The target is a DUF1488 domain-containing protein from Paraburkholderia. Its site spans helices, strands and loops, mixing charged side chains with a hydrophobic patch.

Target sequence: MHRVFSHRNFEIHVKLTEASSGLYDATFRITGGDNAGVVDELGAETRLRNGPFTPERALQIAEEVGQVTIDAVIGEDAS

Starting antibody Fv: VH: EVQLVESGGGLVQPGRSLRLSCTTSGFTFSNYNMSWFRQAPGKGLEWVGFIRSKAFGETAEYAAFVKGRFTISRDDSRSIAYLQMTSLKPEDTAVYYCSRFLLFSSAAAYWGQGTLVTVSS VL: DILMTQTPLSLSVTPGQPASISCKSSQSLLNAFGGSWLYWYLQKPGQSPQLLIYEASRRLSGVPERFSGSGSGTDFTLKIRRVEAEDVGVYYCMQTYGDSYTFGQGTKVEIK

Predicted structure:
């Protein structure tokens, strides 16, 4: 399952992988940004490790984490 | 720029406790997941554990060898990570490193210089 | 725990010649986006480890272009196209797929 959230000209891509009946692990990637420092800090992928979760909860957490990460990356870049 | 400085290492007897500190600067500490690694003299690298940022739930995970003996914590107001070690064994003798992950990755991109812990009678 | 096996454990290289280090995992490290949770570190003599490559093939900014990572799943390679004197040290692969993060044994690279 793949869901995309938009935040401040970035995209949060979330993929859910079933870990057990009705419970999922989430892997997510943030795309966007326009300089090398931001690209490195976003890395490539990460995951929620304190799961598994229901699909609804996994998506909620991934969106919230993604939004905070994007805000942090913009804040680290602000002059 | 980004700086991490470990402190609190030293000689300690088996069965005793020791608290390591990782003092950081040059970044917004509260946004980052932090990790501890170790390296026994003449040996390879070993992961000890990590603690998540608030955004990721502020929880810690540990390598299996820890078996409840170590606790990782953080003080975001002071920009410090801690490694509390208890029930120390001679095999815990190592240089301990703190590290900052990249913001959105388990890539440990920034490392301190390490602090030596020697567990010996 | 996921076992990480590096070969060779030691490498002696003439300056300007290529070097290649293999890392094999006991389980697939493939993530949901098709990348692999595999990382390469260099520890120079007397220094802390430094990250070279993340997600198997992504070079960290500031790392020289002579370093490249490749592979997917269980088989990974770090290549140094032309070894320089400052490249001596111990190279480690690490995985973050498992519950515990684990390293390979290390590959010592020396200049001959």
């Amino acid at each position: 399952m793949h869901r995309v959230f938009s935040h401040r000209n970035f995209e949060i891509h979330v993929k859910l992988t079933e870990a057990s009946s009705g419970l999922y692990d989430a892997t997510f990637r943030i795309t966007g940004g326009d300089n090398a420092g931001v690209v490195d800090e976003l890395g490539a992928e990460t995951r929620l490790r304190n799961g598994p979760f229901t699909p609804e909860r996994a998506l909620q957490i991934a969106e919230e984490v993604g939004q905070v990460t994007i805000d942090a990356v913009i804040g680290e870049d602000a002059s | 720029e980004v700086q991490l400085v470990e402190s609190g290492g030293g000689l300690v007897q088996p069965g005793r406790s020791l608290r390591l500190s990782c003092t950081t600067s040059g970044f917004t500490f509260s946004n980052y997941n932090m990790s501890w690694f170790r390296q026994a003299p003449g040996k390879g690298l070993e992961w000890v554990g990590f603690i998540r940022s608030k955004a990721f739930g502020e929880t810690a995970e540990y390598a299996a060898f820890v078996k409840g003996r170590f606790t990782i914590s953080r003080d975001d107001s002071r920009s410090i990570a801690y490694l509390q070690m208890t029930s120390l064994k001679p095999e815990d003798t190592a240089v301990y490193y703190c590290s900052r992950f990249l913001l959105f990755s388990s890539a440990a991109a920034y490392w301190g210089q390490g602090t030596l812990v020697t567990v010996s009678s | 725990d996921i076992l990480m096996t590096q070969t060779p454990l030691s490498l002696s290289v003439t300056p300007g010649q290529p070097a290649s280090i293999s890392c094999k995992s006991s389980q697939s490290l493939l993530n949901a986006f098709g990348g692999s949770w595999l990382y390469w570190y260099l520890q120079k003599p007397g220094q802390s480890p430094q990250l070279l490559i993340y997600e198997a093939s992504r070079r960290l900014s500031g790392v020289p272009e002579r370093f490249s990572g490749s592979g997917s799943g269980t088989d990974f390679t770090l290549k140094i196209r032309r070894v320089e004197a400052e490249d001596v040290g111990v190279y480690y692969c690490m995985q973050t797929y498992g519950d515990s993060y684990t390293f390979g044994q290390g590959t010592k690279v020396e200049i001959k």

H: and L: mark the antibody's heavy and light chains, each numbered sequentially, and residues without a prefix belong to the target. All structures and binding effects here are computed, not measured. Each design is made from the parent, meaning the best design so far.

Q: If I swap H:Tyr110 to Asp in CDR-H3, does predicted binding go down?

A: No, it holds about steady, and the parent stays. The tyrosine only grazes Glu41, and aspartate makes no lasting contact. H:Arg100 loses its salt bridge to Glu41 and H:Thr28 its hydrogen bonds to Glu76, perhaps offset by new CDR-H3 contacts with Leu42 and Gly43.

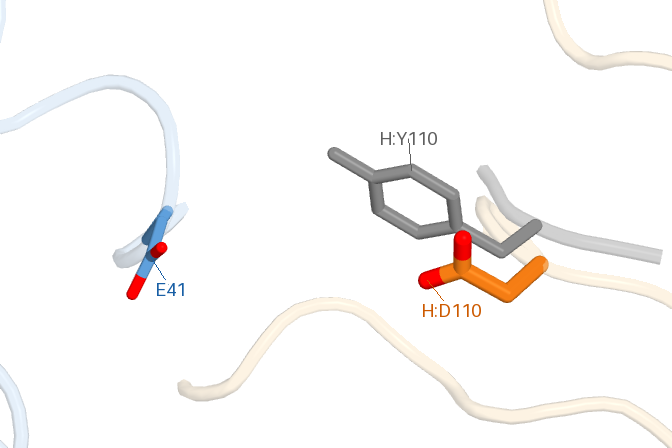
H:Tyr110 to Asp beside Glu41, with the old side chain gray, the new one orange and target residues blue. Dashes in these pictures mark polar contacts in a single prediction; some don't hold up in repeat predictions, and the text doesn't count them.

Q: Does modelled binding survive H:Leu103 to Gly, in CDR-H3, intact?

A: Yes, and it improves, making this the new parent. Leucine lies against Glu41, Thr69, Ala72 and Val73. Glycine gives up that packing but hydrogen-bonds to the backbones of Glu41 and Leu42, while the H:Phe104 backbone trades Glu41 for Leu42 and Thr46. Less bulk may let the loop settle closer.

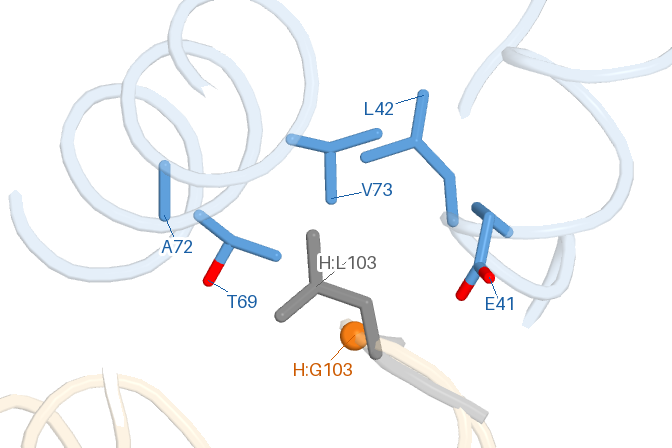
H:Leu103 to Gly with Glu41, Leu42, Thr69, Ala72 and Val73.

Q: Is the interaction likely to be reinforced by H:Leu102 to Glu in CDR-H3 with L:Trp37 to Tyr in CDR-L1?

A: No, it is predicted to be badly undermined, so the parent stays. The leucine rests on Asp40, Glu41 and Gly43, and the tryptophan on Thr27 and Glu45 through Arg47. No reliable complex emerges. Glutamate may repel the acidic pair, and the smaller ring may cover less surface.

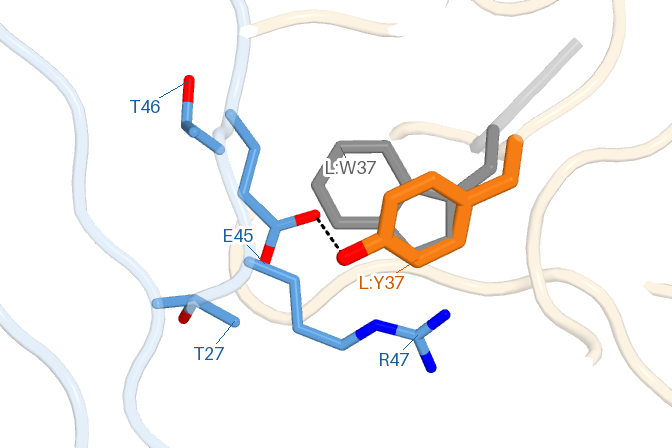
L:Trp37 to Tyr with Thr27, Glu45, Thr46 and Arg47.

Q: Is pairing H:Leu102 to Val with H:Tyr110 to Arg favourable or unfavourable for binding?

A: Strongly unfavourable in the prediction, and neither is kept. In this parent both CDR-H3 residues touch Glu41, with the tyrosine hydrogen-bonding to it. The design cannot be placed with confidence. Valine may lack leucine's reach, but either swap could be responsible.

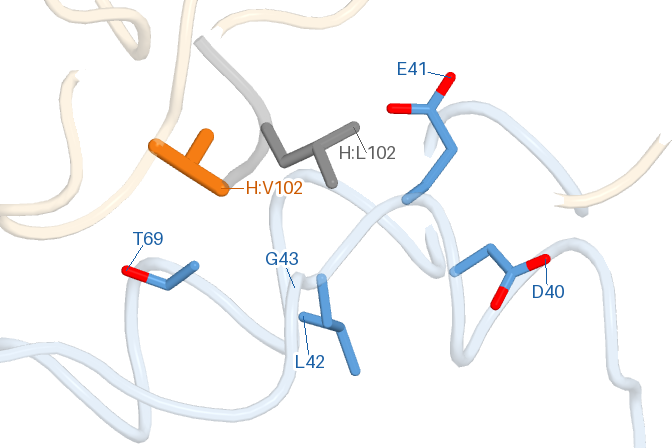
H:Leu102 to Val, overlaid on the parent's pose, with Asp40 through Gly43 and Thr69.

Q: Is binding impaired by H:Tyr32 to Val in CDR-H1 with L:Glu55 to Leu in CDR-L2?

A: Yes, predicted binding is severely impaired, and the parent stands. The tyrosine leans on Glu76. The glutamate touches Ala44 and, despite their like charges, hydrogen-bonds to the backbone of Glu45. Leucine's side chain cannot make that bond, though without a dependable pose the cause remains open.

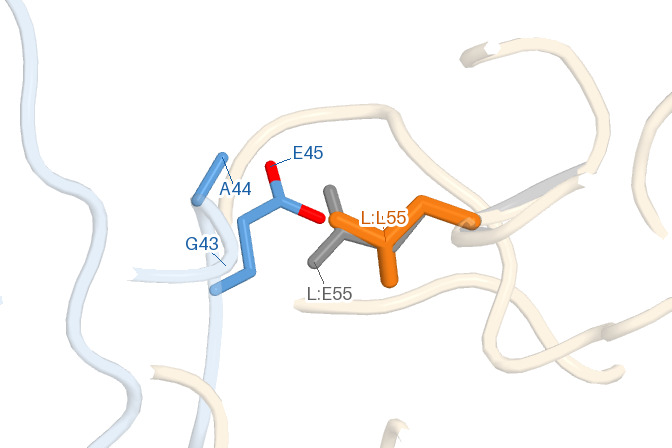
L:Glu55 to Leu, overlaid on the parent's pose, with Gly43, Ala44 and Glu45.

Q: If I introduce H:Asn31 to Ile in CDR-H1 and H:Phe104 to Gly in CDR-H3, does binding go down?

A: No, computed binding rises sharply, and both swaps enter the parent. Isoleucine touches Ala72 as asparagine does. Phenylalanine sits among residues including Phe28, Leu42, Val65 and Thr69, whereas glycine just brushes Thr46. H:Phe56 gains Leu48 and H:Leu102 gains Ala44, while H:Glu61 loses its salt bridge to Arg49. The contacts do not explain so large a gain; relief of crowding and a better hydrophobic match at Ala72 are both possible.

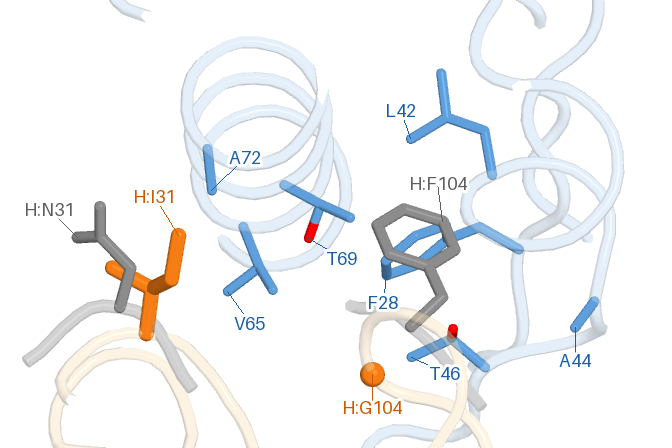
H:Phe104 to Gly and H:Asn31 to Ile with Phe28, Leu42, Thr46, Val65, Thr69 and Ala72.

Q: Are H:Tyr32 to Phe, H:Phe56 to Tyr and L:Phe33 to Gly together likely to reinforce the interaction?

A: No, it is expected to be greatly undermined, and all are dropped. In the parent, H:Tyr32 skims Glu41 and Val73, H:Phe56 in CDR-H2 meets Thr46, Leu48 and Val65, and L:Phe33 in CDR-L1 covers His13, Lys15, Thr27 through Arg29, and Glu45. Losing that broad cover is a plausible cause, but there is no trustworthy new pose to check.

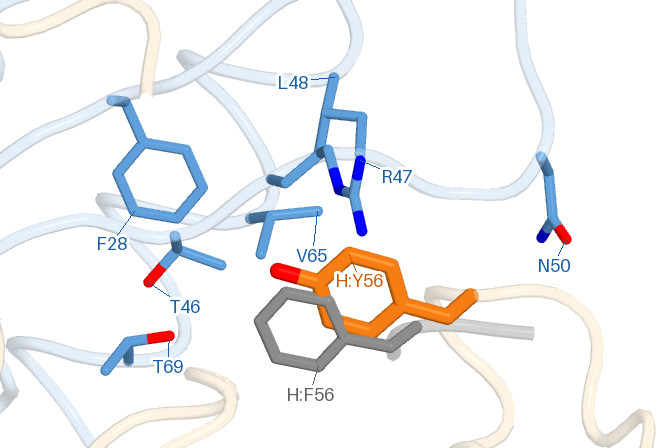
H:Phe56 to Tyr with Phe28, Thr46, Leu48, Asn50 and Val65.

Q: Is L:Leu60 to Ala, in CDR-L2, favourable or unfavourable for binding?

A: Highly unfavourable as modelled, so leucine stays. It lies against Asp40, and with alanine no convincing complex forms. As this is the only swap, leucine's bulk appears important, whether for covering Asp40 or for supporting its own loop.

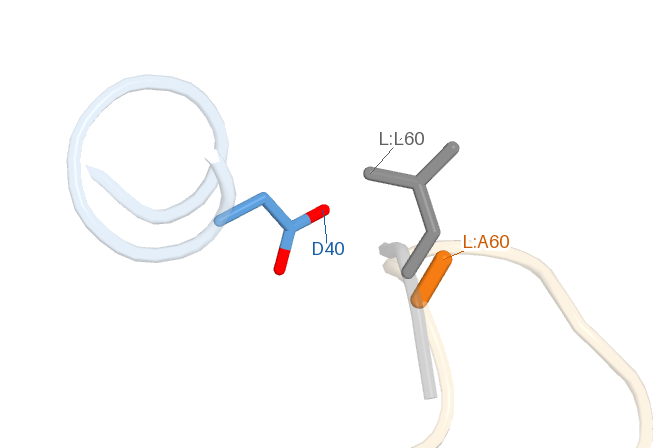
L:Leu60 to Ala beside Asp40.

Q: Is binding impaired by L:Trp37 to Gln?

A: Yes, it is predicted to be impaired, and tryptophan stays. Its ring contacts Glu45 and Arg47, whereas glutamine scarcely reaches Glu45, and L:Asn31 loses its hydrogen bond there too. A broad, flat ring probably supports these long side chains better than a flexible amide.

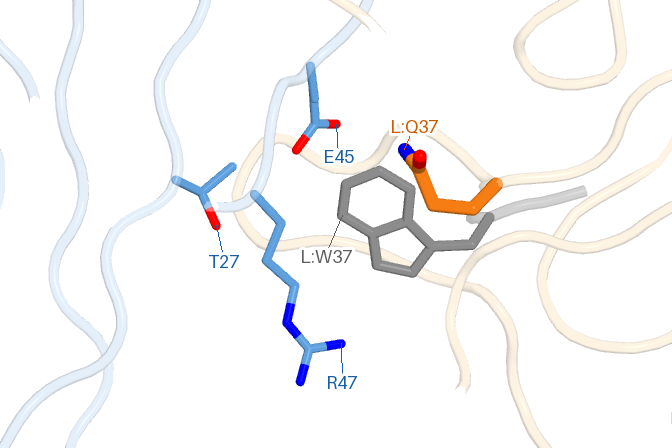
L:Trp37 to Gln with Thr27, Glu45 and Arg47.

Q: If I introduce L:Ala32 to Lys and L:Phe33 to Lys in CDR-L1, does binding go down?

A: Yes, predicted binding drops steeply, and the parent is unchanged. The alanine touches Lys15 and bonds through its backbone to Lys15 and Glu45, while the phenylalanine covers the strands. The new arrangement is uncertain, but losing the ring and adding positive charge near Lys15 and Arg29 could both hurt.

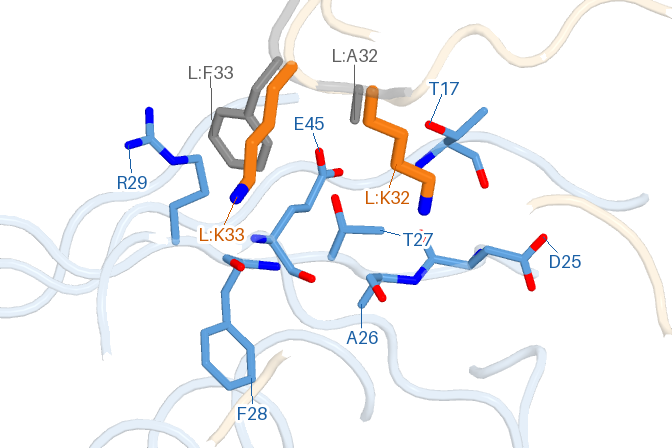
L:Ala32 to Lys and L:Phe33 to Lys, overlaid on the parent's pose, with Thr17, Asp25 through Arg29, and Glu45.

Q: Does binding survive H:Gly103 to Leu in CDR-H3 and L:Thr96 to Ser in CDR-L3 intact?

A: No, it weakens greatly in the model, and neither carries forward. Leucine keeps the backbone bond to Glu41 and adds packing against Glu41 and Thr69, but H:Leu102 and H:Ser105 lose Ala44. Serine keeps the backbone bond to Arg47 and also reaches Arg49. The earlier gain from glycine alone suggests that leucine crowds the loop, though serine may contribute.

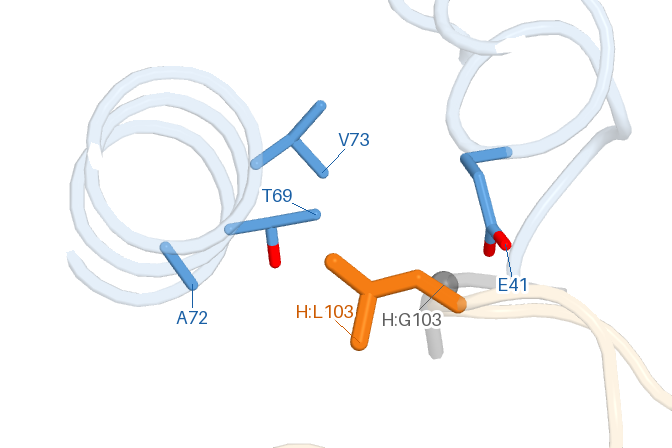
H:Gly103 to Leu with Glu41, Thr69, Ala72 and Val73.

Q: Is the interaction likely to be reinforced by L:Ser61 to Gly in CDR-L2?

A: No, it is predicted to remain much as it is, and the parent stays. Serine's contact with Ala36 and its side-chain hydrogen bond to Asp40 disappear, while the backbone bond to Asp40 persists. The side chain therefore seems dispensable.

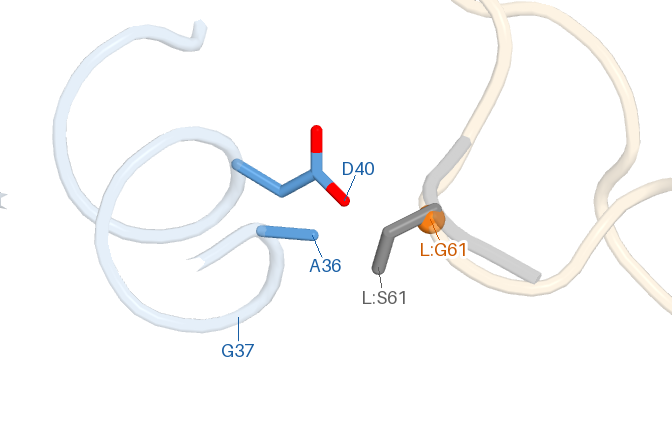
L:Ser61 to Gly with Ala36, Gly37 and Asp40.

Q: Is L:Arg58 to Glu with L:Arg59 to His, both in CDR-L2, favourable or unfavourable?

A: Very unfavourable for computed binding, so both are discarded. L:Arg58 sits near the like-charged Arg29, and L:Arg59 grazes Asp40. Neither replacement holds a contact, and L:Tyr54 loses its hydrogen bond and packing with Asp40. A more negative loop may suit this acidic helix poorly.

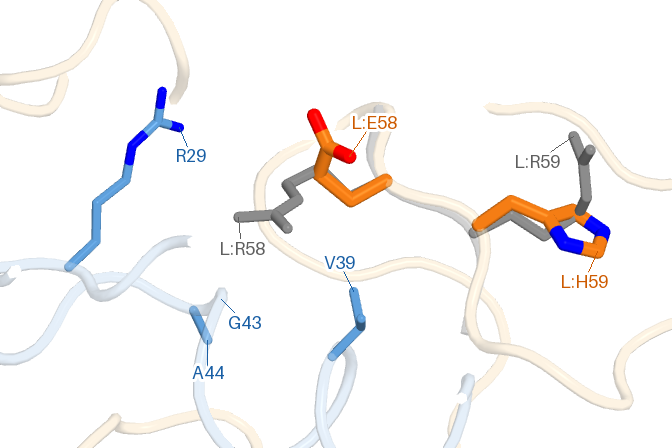
L:Arg58 to Glu and L:Arg59 to His with Arg29, Val39, Gly43 and Ala44.

Q: Is binding impaired by H:Ser106 to Arg in CDR-H3 with L:Thr96 to Tyr?

A: Yes, heavily in the prediction, and the parent remains. The serine lightly touches Glu45 and Arg47, whereas arginine brings positive charge close to Arg49. Tyrosine loses threonine's backbone bond to Arg47. Repulsion, the missing bond or both could account for the fall.

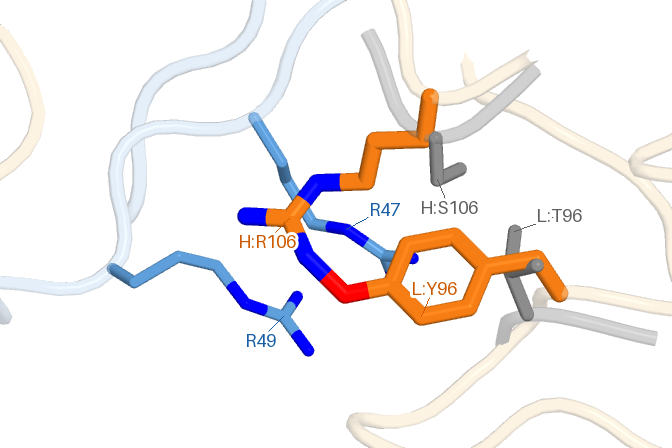
H:Ser106 to Arg and L:Thr96 to Tyr with Arg47 and Arg49.

Q: If I introduce H:Arg52 to Glu in CDR-H2, along with L:Arg58 to Tyr and L:Ser61 to Tyr, does binding go down?

A: No, predicted binding goes up, and all three are kept. H:Glu52 turns a like-charge pairing with Arg49 into a salt bridge, and nearby H:Gly57 gains a backbone bond to Asn50. L:Tyr58 has no stable contact but removes a positive charge near Arg29. L:Tyr61 retains the Ala36 contact and the backbone bond to Asp40. Better charge matching is a likely reason, though no swap is tested alone.

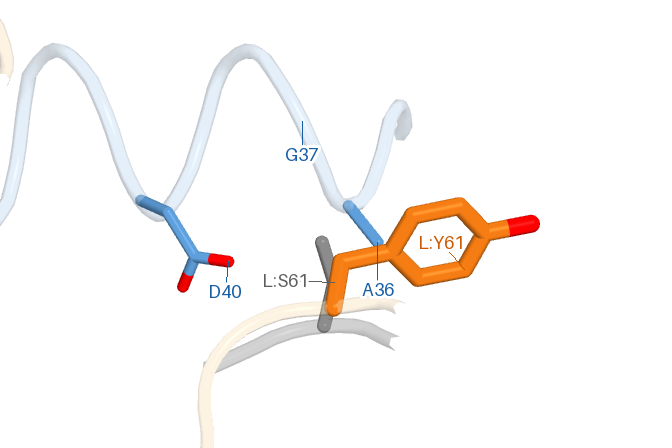
L:Ser61 to Tyr with Ala36, Gly37 and Asp40.

Q: Does binding survive H:Leu102 to His and L:Ala32 to Lys intact?

A: No, modelled binding is far weaker, so the parent stays. Histidine hydrogen-bonds to the backbones of Asp40 and Glu41 but loses leucine's packing against Asp40 and Ala44. Lysine keeps alanine's backbone bonds without its packing against Lys15. The added polar bonds apparently cannot replace a close fit.

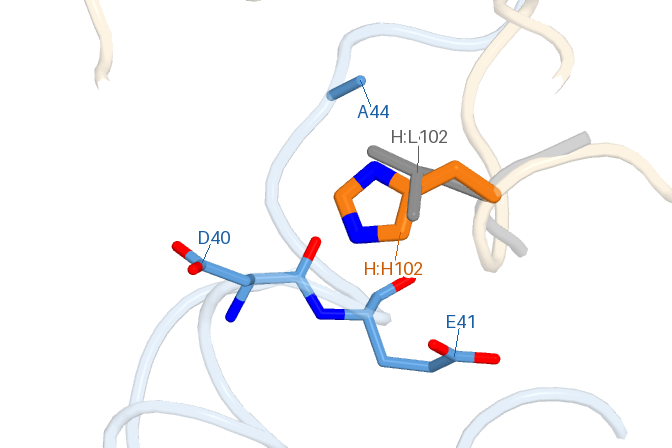
H:Leu102 to His with Asp40, Glu41 and Ala44.

Q: Is the interaction likely to be reinforced by H:Ser105 to His in CDR-H3?

A: No, it is predicted to be severely undermined, and serine stays. Serine nestles against Ala44, whereas histidine contacts Arg47 and Arg49 and bonds to the Arg47 backbone. H:Glu52 loses its salt bridge to Arg49 and H:Gly57 its bond to Asn50, suggesting that the ring displaces more valuable partners.

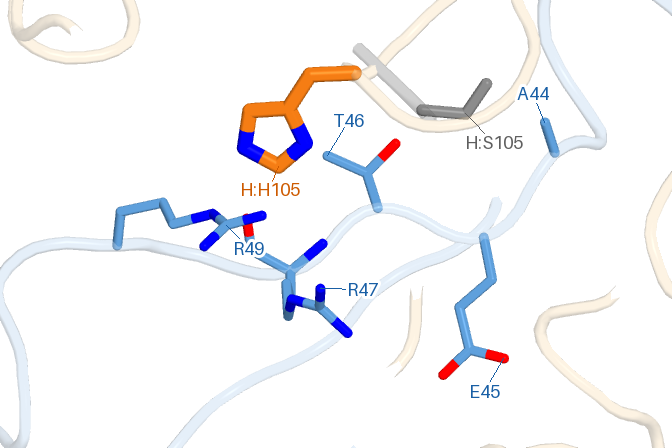
H:Ser105 to His with Ala44 through Arg47 and Arg49.

The best design combines H:Asn31 to Ile, H:Arg52 to Glu, H:Leu103 to Gly, H:Phe104 to Gly, L:Arg58 to Tyr and L:Ser61 to Tyr. It is predicted to bind far better than the start, with a confidently modelled interface.

Its sequence: VH: EVQLVESGGGLVQPGRSLRLSCTTSGFTFSIYNMSWFRQAPGKGLEWVGFIESKAFGETAEYAAFVKGRFTISRDDSRSIAYLQMTSLKPEDTAVYYCSRFLGGSSAAAYWGQGTLVTVSS VL: DILMTQTPLSLSVTPGQPASISCKSSQSLLNAFGGSWLYWYLQKPGQSPQLLIYEASYRLYGVPERFSGSGSGTDFTLKIRRVEAEDVGVYYCMQTYGDSYTFGQGTKVEIK

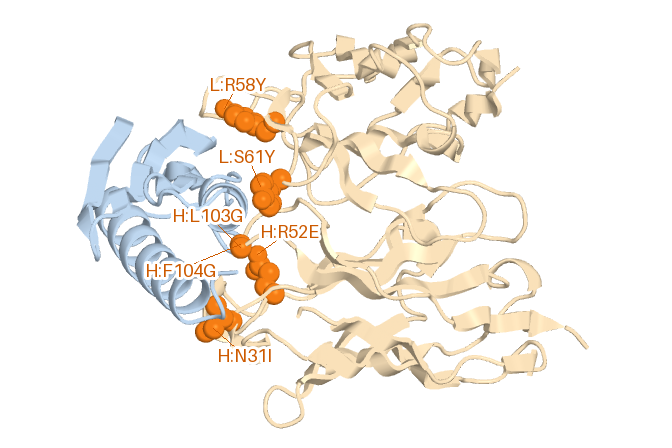
The final complex, with the target pale blue, the binder pale orange and side chains that differ from the start as orange spheres.

Against this target, the predictions favour a CDR-H3 with small residues from H:Gly103 through H:Ser106, with single swaps supporting H:Gly103 and H:Ser105. Around Asp40 and Glu41, they favour hydrophobic packing from L:Leu60 and probably H:Leu102, alongside polar bonds from H:Arg100 and L:Tyr54. Aromatic rings appear to suit L:Trp37, against Glu45 and Arg47, and L:Phe33, across the strands, though the latter changes only alongside other swaps.

Near Arg47 and Arg49, the favoured design offers CDR-L3 backbone bonds and the acidic H:Glu52 and L:Asp99, while H:Ile31 and H:Phe56 meet the hydrophobic face formed by Val65, Val68 and Ala72. The predictions argue against bulk in the middle of CDR-H3 and against trimming L:Leu60 or L:Trp37. More tentatively, they discourage adding positive charge beside Arg49 or negative charge beside Asp40 and Glu41.